The starting design was a 67-residue minibinder directed at a type II toxin-antitoxin system MqsA family antitoxin from the Bacteroidota/Chlorobiota group. All structures and binding outcomes described here were computed, and none was measured experimentally.

Target sequence, possibly a single domain: MMKKFEYCFLCSGVLVGQQVTKIQTWKGELVGIIENVPAWVCNQCGERYYDAPTLEKIDVLLSKREQPKKNLIVPAYEF

Starting binder: SEEASAAIAAWAAAADEQEEGEGRDIANVKIPPEIRRLMSPSARRLIDRLRRRRQRTSIREILPALL

The two are predicted to dock like this:
Amino acid sequence: MMKKFEYCFLCSGVLVGQQVTKIQTWKGELVGIIENVPAWVCNQCGERYYDAPTLEKIDVLLSKREQPKKNLIVPAYEF
Amino acid sequence: SEEASAAIAAWAAAADEQEEGEGRDIANVKIPPEIRRLMSPSARRLIDRLRRRRQRTSIREILPALL
């Protein structure tokens, strides 16, 4: 059973449940991209919030116990 | 309790304002003992797990999991 959160903890905007793409980094380096992550997203400031089951599944996916579904090619630029 | 939840939420929001870069990540943020005492055992276990794993997330983003 999901808890319900109505308002953003940062700005008091309205939280909307939706699926997001979560970018994972470690020491400034991209280590993975997780698509279709369920989140509450503030419609005012865009801050994202995750519950415990979601965080647990992300941990499993990043532990390499599962194979990635696809690999993405992203441009990298030197400043 | 509602008072405990409010204290945790207020701390997490303010912590982000006082930290820069990776300092806001759960792996690097310092949790005051008085805030940690307000957390449930399951919330404390979650934090400890996230710190051991390479799951990068900010303390603010995980508030629903702590409350």
């Amino acid at each position: 059973m999901m808890k319900k959160f109505e308002y953003c903890f940062l700005c008091s905007g309205v939280l909307v449940g939706q699926q997001v793409t979560k970018i994972q980094t470690w020491k400034g380096e991209l280590v993975g991209i997780i698509e279709n992550v369920p989140a509450w997203v503030c419609n005012q400031c865009g801050e994202r919030y995750y519950d415990a089951p979601t965080l647990e599944k992300i941990d499993v996916l990043l532990s390499k116990r599962e194979q990635p579904k696809k690999n993405l090619i992203v441009p990298a630029y030197e400043f | 309790s509602e008072e405990a939840s409010a204290a945790i939420a207020a701390w997490a929001a303010a912590a982000d304002e006082q930290e820069e870069g990776e300092g806001r990540d759960i792996a690097n943020v310092k949790i005051p003992p008085e805030i940690r005492r307000l957390m449930s055992p399951s919330a404390r276990r979650l934090i400890d797990r996230l710190r051991r794993r390479r799951q990068r997330t900010s303390i603010r983003e995980i508030l629903p999991a702590l409350l």

The binder engaged mainly through helices 3 and 4 and their connecting loop. Its R49 and R53 formed salt bridges with E56 and D59 on a target helix, and the loop lay against the target strand spanning K22 to W26. In helix 4, binder P64 sat among target F5, F9, W40, Y49 and Y50. Each candidate carried binder substitutions and was compared with the parent sequence, the best design up to that point.

## Candidate 1

The substitutions were R to M at position 54 and I to V at position 62, whose original residues touched target W26 and L55, respectively. The predicted effect on affinity was beneficial, and both were carried forward. M54 packed against target I58 and V62 retained target L55, although the loop lost some hydrogen bonds. Methionine may have suited the nonpolar face of the target helix, but neither substitution was isolated.

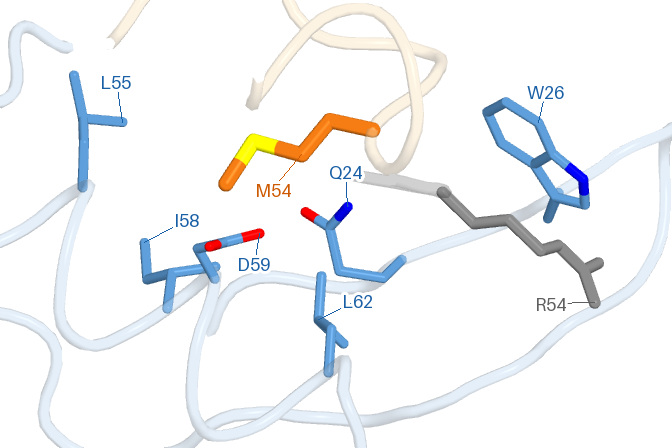
R to M at position 54 near target W26 and I58, with the old binder overlaid on the new pose (old side chain gray, new orange, target residues blue). Dashes in these pictures mark polar contacts in a single prediction; only those that persist from model to model count as bonds in the text.

## Candidate 2

R to Y at position 60 was paired with P to I at position 64. R60 had touched target L10 and formed a salt bridge with target E47, while P64 occupied the aromatic cluster. Set against the parent sequence, the variant was a much weaker predicted binder. Neither new residue could be placed reliably. Losing the charge pair or the compact proline ring may have unseated helix 4.

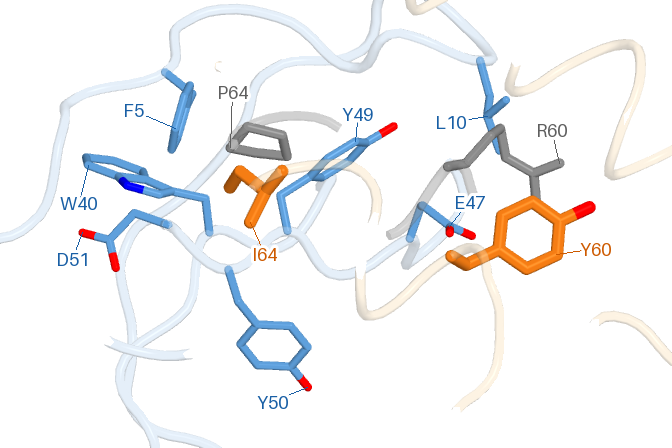
P to I at position 64 and R to Y at position 60, with target F5, L10, E47 and Y49.

## Candidate 3

This candidate combined R to S at position 56 with E to Q at position 61. R56 had only grazed target K22 and T25, and E61 lay near target E47. The pair left the modelled hold on the target tighter and was retained. S56 hydrogen-bonded to target T25, and Q61 to target E47, while keeping its backbone bond to target Y50. Relief of charge repulsion and a better-fitting loop residue could both have contributed.

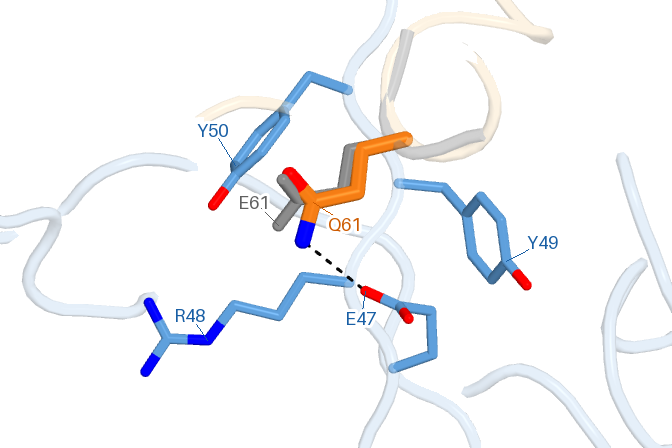
E to Q at position 61, with target E47, R48, Y49 and Y50.

## Candidate 4

L to F at position 46 altered a helix 3 residue resting on target A52 and E56. The change was predicted to be probably neutral and was not kept. F46 additionally reached target L55, suggesting room for a ring but little benefit from one.

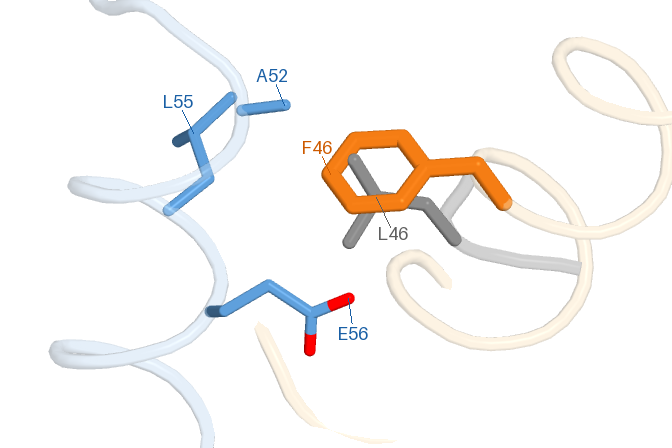
L to F at position 46, with target A52, L55 and E56.

## Candidate 5

L to F at position 50 accompanied Q to N at position 55. L50 had touched target L55 and D59, and binder Q55 had met target W26 and the K27 backbone. Next to the parent sequence, the variant was predicted to bind worse. F50 added target E56, and N55 hydrogen-bonded to target Q24 and T25, so the contacts did not explain the decline.

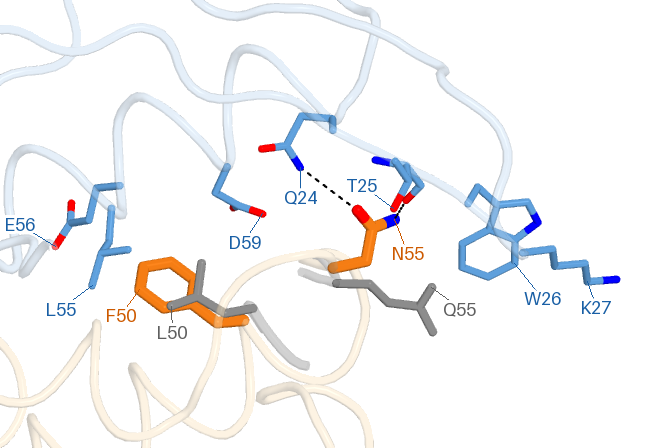
Q to N at position 55 and L to F at position 50, with target Q24, W26, L55 and D59.

## Candidate 6

The substitutions were R to D at position 52, which skimmed target W26, and A to F at position 65, which rested on target A52. Had they been adopted, predicted binding would probably have been severely compromised. D52 remained peripheral. F65 reached target L55, but binder L46 and L67 lost target A52 and F5, respectively. Crowding by the ring, or added negative charge near an acidic helix, may have been responsible.

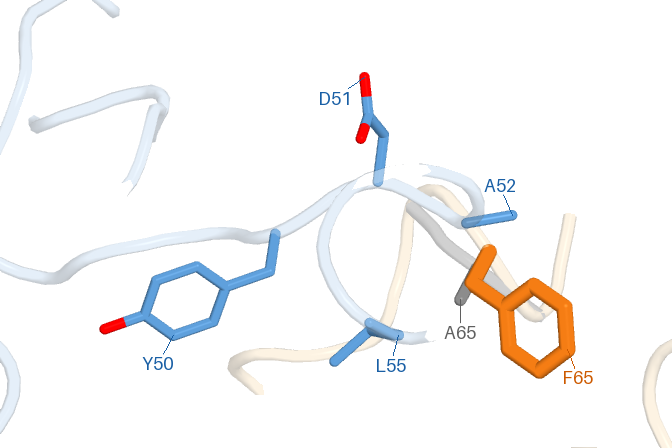
A to F at position 65, with target Y50, D51, A52 and L55.

## Candidate 7

V to Q at position 62 was combined with L to R at position 67. V62 had contacted target L55, and the terminal L67 side chain lay on target F5 and F9. The computed effect on affinity was strongly detrimental. The binding arrangement became uncertain, plausibly because polar side chains were poor partners for these hydrophobic surfaces.

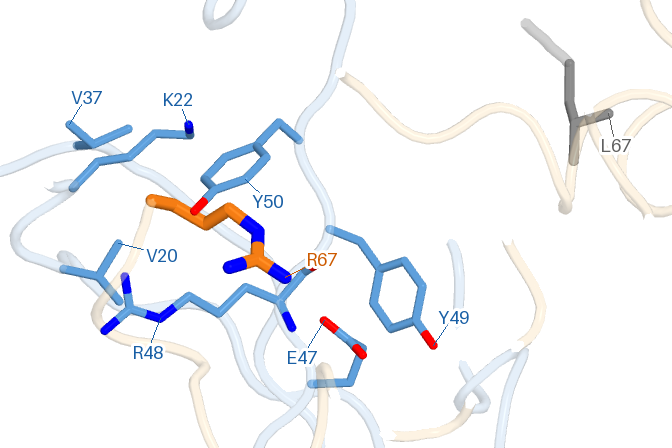
L to R at position 67, with the variant overlaid on the earlier design's pose and target V20, K22, V37 and Y49 shown.

## Candidate 8

This candidate carried R to N at position 49 and A to R at position 65. R49 had paired with target E56 and D59, and A65 touched target A52. Relative to the parent sequence, it was modelled as a far weaker binder. No dependable pose emerged, so lost salt bridges and excess bulk at position 65 remained only possible causes.

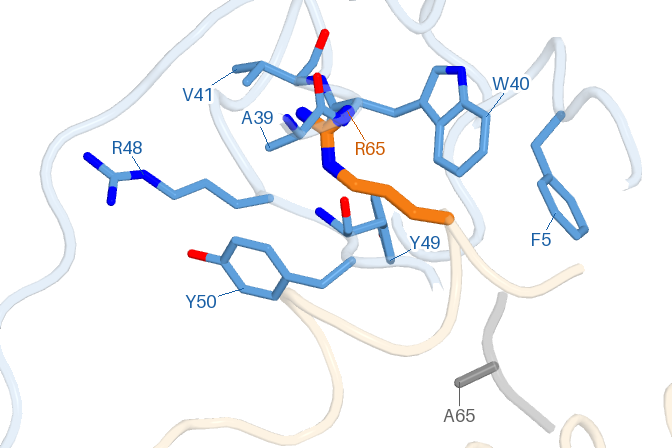
A to R at position 65, with the variant overlaid on the earlier design's pose and target F5, W40, Y49 and Y50 shown.

## Candidate 9

R to S at position 53 replaced a loop residue that paired with target D59 and touched target L62 and S63. It left the predicted hold about as it was, and the parent sequence stood. S53 hydrogen-bonded to target D59 while neighboring contacts rearranged, which may have offset the lost salt bridge.

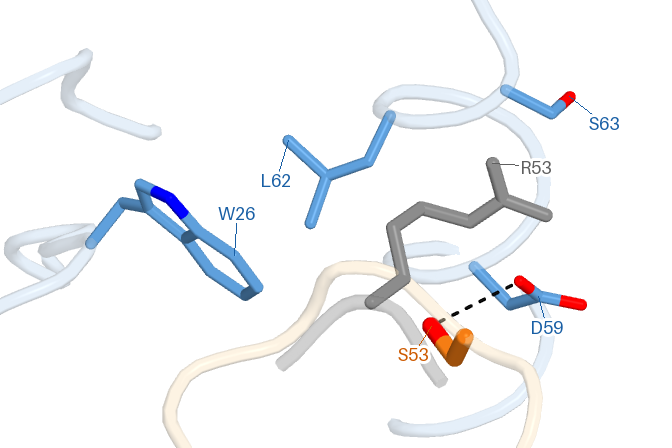
R to S at position 53, with target W26, D59, L62 and S63.

## Candidate 10

R to G at position 53 and A to S at position 65 changed residues facing target D59 and A52, respectively. The prediction was that this was probably a worse binder. S65 kept its contact, but G53 scarcely reached the target and binder M54 lost target I58. Glycine, unlike serine, offered target D59 no side-chain partner, although added polarity at position 65 may also have mattered.

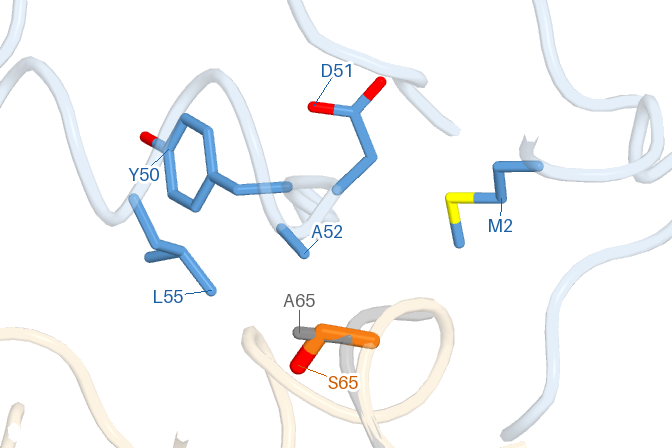
A to S at position 65, with target Y50, D51, A52 and L55.

## Candidate 11

R to V at position 49 and R to T at position 53 replaced both arginines facing target E56 and D59. Beside the parent sequence, the variant was expected to bind worse. V49 lay against target D59 and T53 hydrogen-bonded to it, but these neutral contacts apparently did not make up for the lost charge pairing.

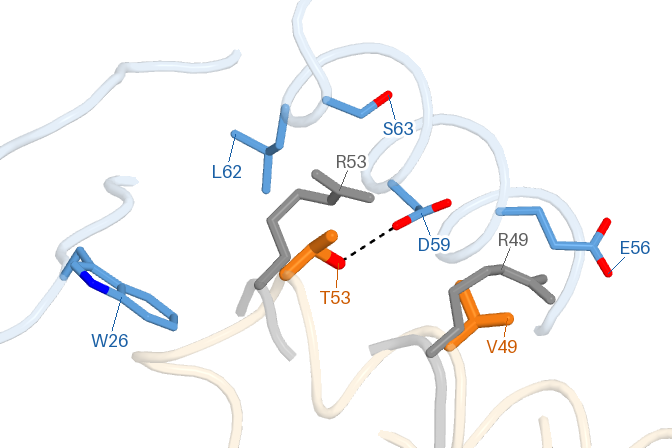
R to T at position 53 and R to V at position 49, with target E56, D59, L62 and S63.

## Candidate 12

Q to G at position 55 removed a loop side chain beside target W26 and K27. With this substitution, predicted binding was improved, and it entered the parent sequence. The G55 backbone hydrogen-bonded to target Q24, binder M54 gained target D59 and L62, and binder A27 reached target W26. Glycine's small size and backbone freedom probably let the loop settle closer.

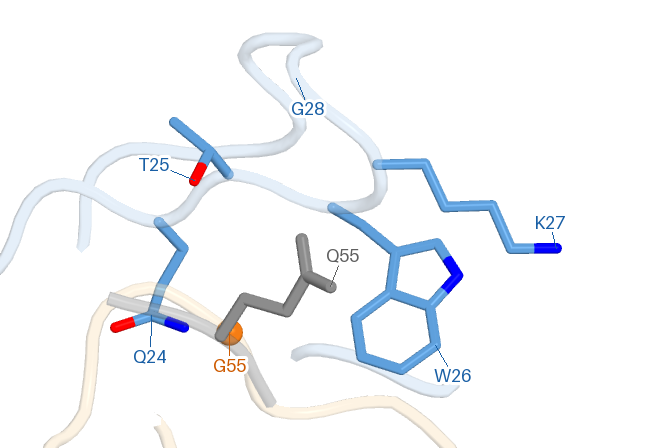
Q to G at position 55, with target Q24, T25, W26 and K27.

## Candidate 13

G to N at position 55 put a side chain on the residue bonded to target Q24. The expected effect on affinity was highly detrimental. N55 bonded to the target T25 backbone, but the packing recently gained by binder A27 and M54 disappeared. Consistent with candidate 5, loop fit seemed to matter more here than side-chain hydrogen bonds.

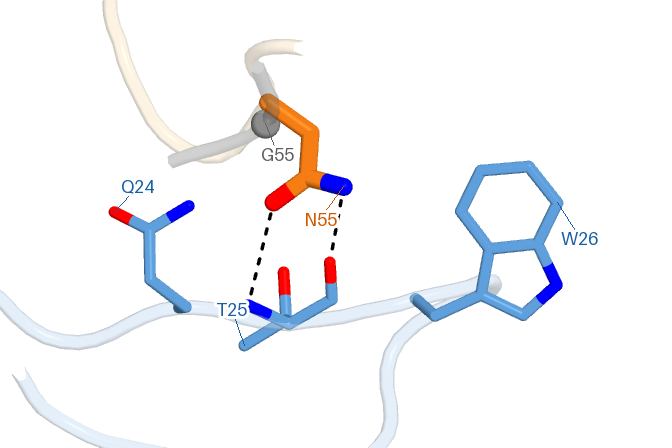
G to N at position 55, with target Q24, T25 and W26.

## Candidate 14

R to A at position 53 was paired with S to D at position 56. R53 had engaged target D59, and S56 had bonded to target K22 and T25. Against the parent sequence, the variant was a much weaker predicted binder. A53 made only glancing contact, D56 bonded along target T25 to G28, and binder G55 lost target Q24. The loop may have shifted as its tie to the target helix loosened.

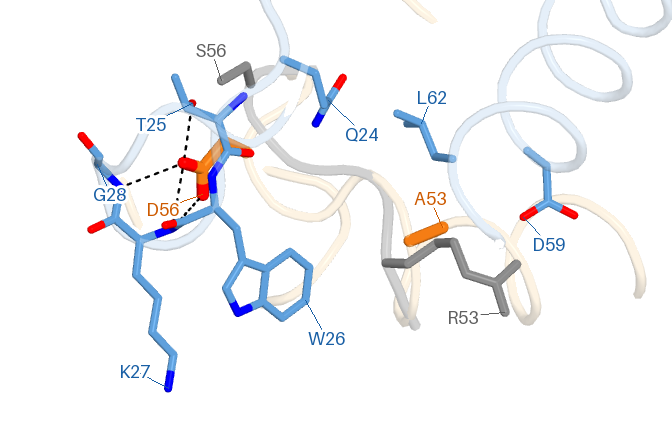
S to D at position 56 and R to A at position 53, with target T25, W26, G28 and D59.

## Candidate 15

R to L at position 53 accompanied Q to K at position 61, replacing partners of target D59 and E47, respectively. Together they left the computed hold far looser. The new contacts could not be assigned with confidence. Lysine might have complemented target E47, but any such benefit did not rescue the pair.

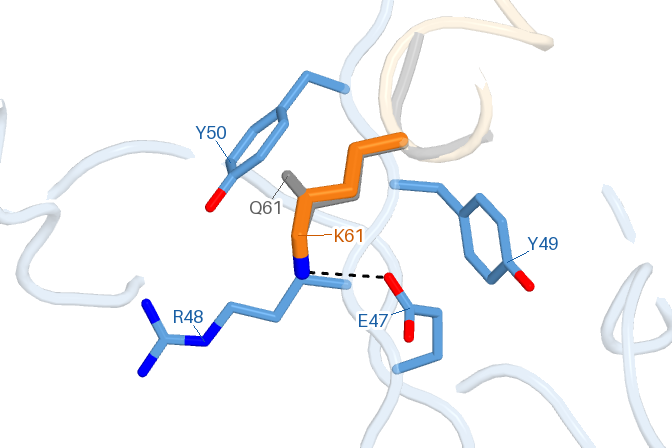
Q to K at position 61, with target E47, R48, Y49 and Y50.

## Candidate 16

The substitutions were R to Y at position 52, at the fringe of target W26, and L to Y at position 67, which lay on target F9. Modelling marked this as probably a much worse binder. Y52 stayed marginal, Y67 moved to target M1, and binder M54, S56 and R60 each lost contact with a partner. Leaving target F9 may have been costly, though the substitutions were not tested separately.

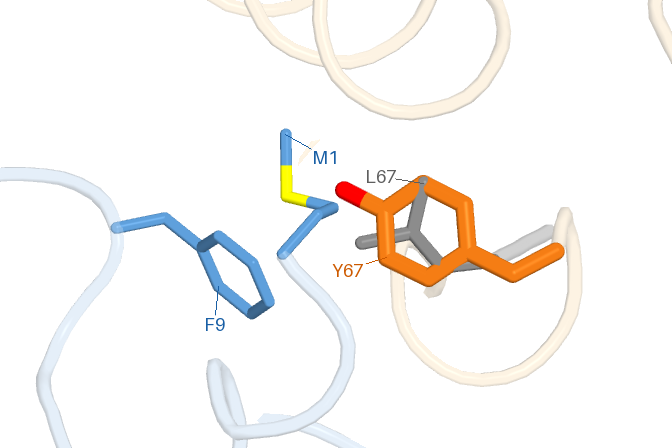
L to Y at position 67, with target M1 and F9.

## Candidate 17

S to F at position 56 was combined with P to F at position 64. S56 had bonded to target K22 and T25, and P64 sat in the aromatic cluster. Next to the parent sequence, the variant was predicted to bind far worse. Its placement was unresolved, perhaps because large rings did not fit sites occupied by compact residues.

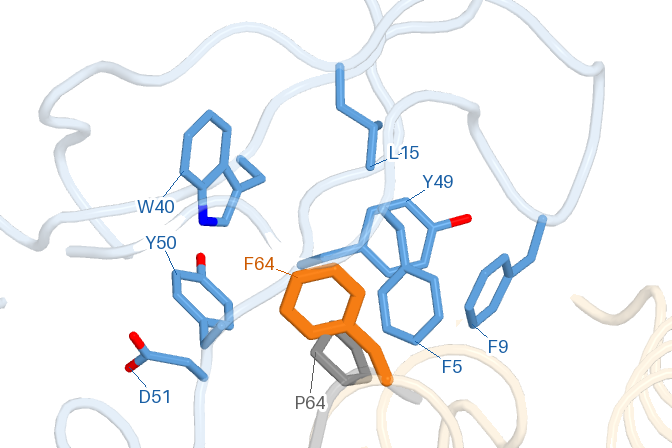
P to F at position 64, with target F5, F9, W40, Y49 and Y50.

## Final design and target preferences

The best design overall was candidate 12: SEEASAAIAAWAAAADEQEEGEGRDIANVKIPPEIRRLMSPSARRLIDRLRRRMGSTSIRQVLPALL

It carried R to M at position 54, Q to G at position 55, R to S at position 56, E to Q at position 61 and I to V at position 62. Its predicted binding was far better than that of the starting design, and its interface was modelled with confidence.

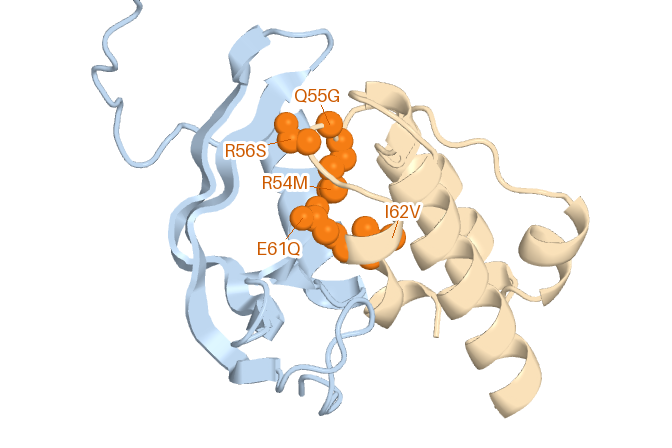
The final complex, with the target pale blue, the binder pale orange and side chains differing from the start as orange spheres.

At the target's aromatic cluster, the predictions favored a compact proline at binder position 64, with leucines at 63 and 67 against target F9. Along the target helix, they favored nonpolar binder L46, L50, M54 and V62, a small A65, and arginines at 49 and 53 opposite target E56 and D59. Phenylalanine at 46 and serine at 53 were each tolerated. Beside the target strands, the preferred binder had glycine at 55, a small hydrogen-bonding serine at 56, and R60 with a neutral Q61 facing target E47.

The clearest residue to avoid was asparagine at binder position 55. On the less direct evidence of paired substitutions, the predictions also disfavored replacing P64, removing both arginines at 49 and 53, adding bulk at 56 or 65, and placing polar side chains at 62 or 67.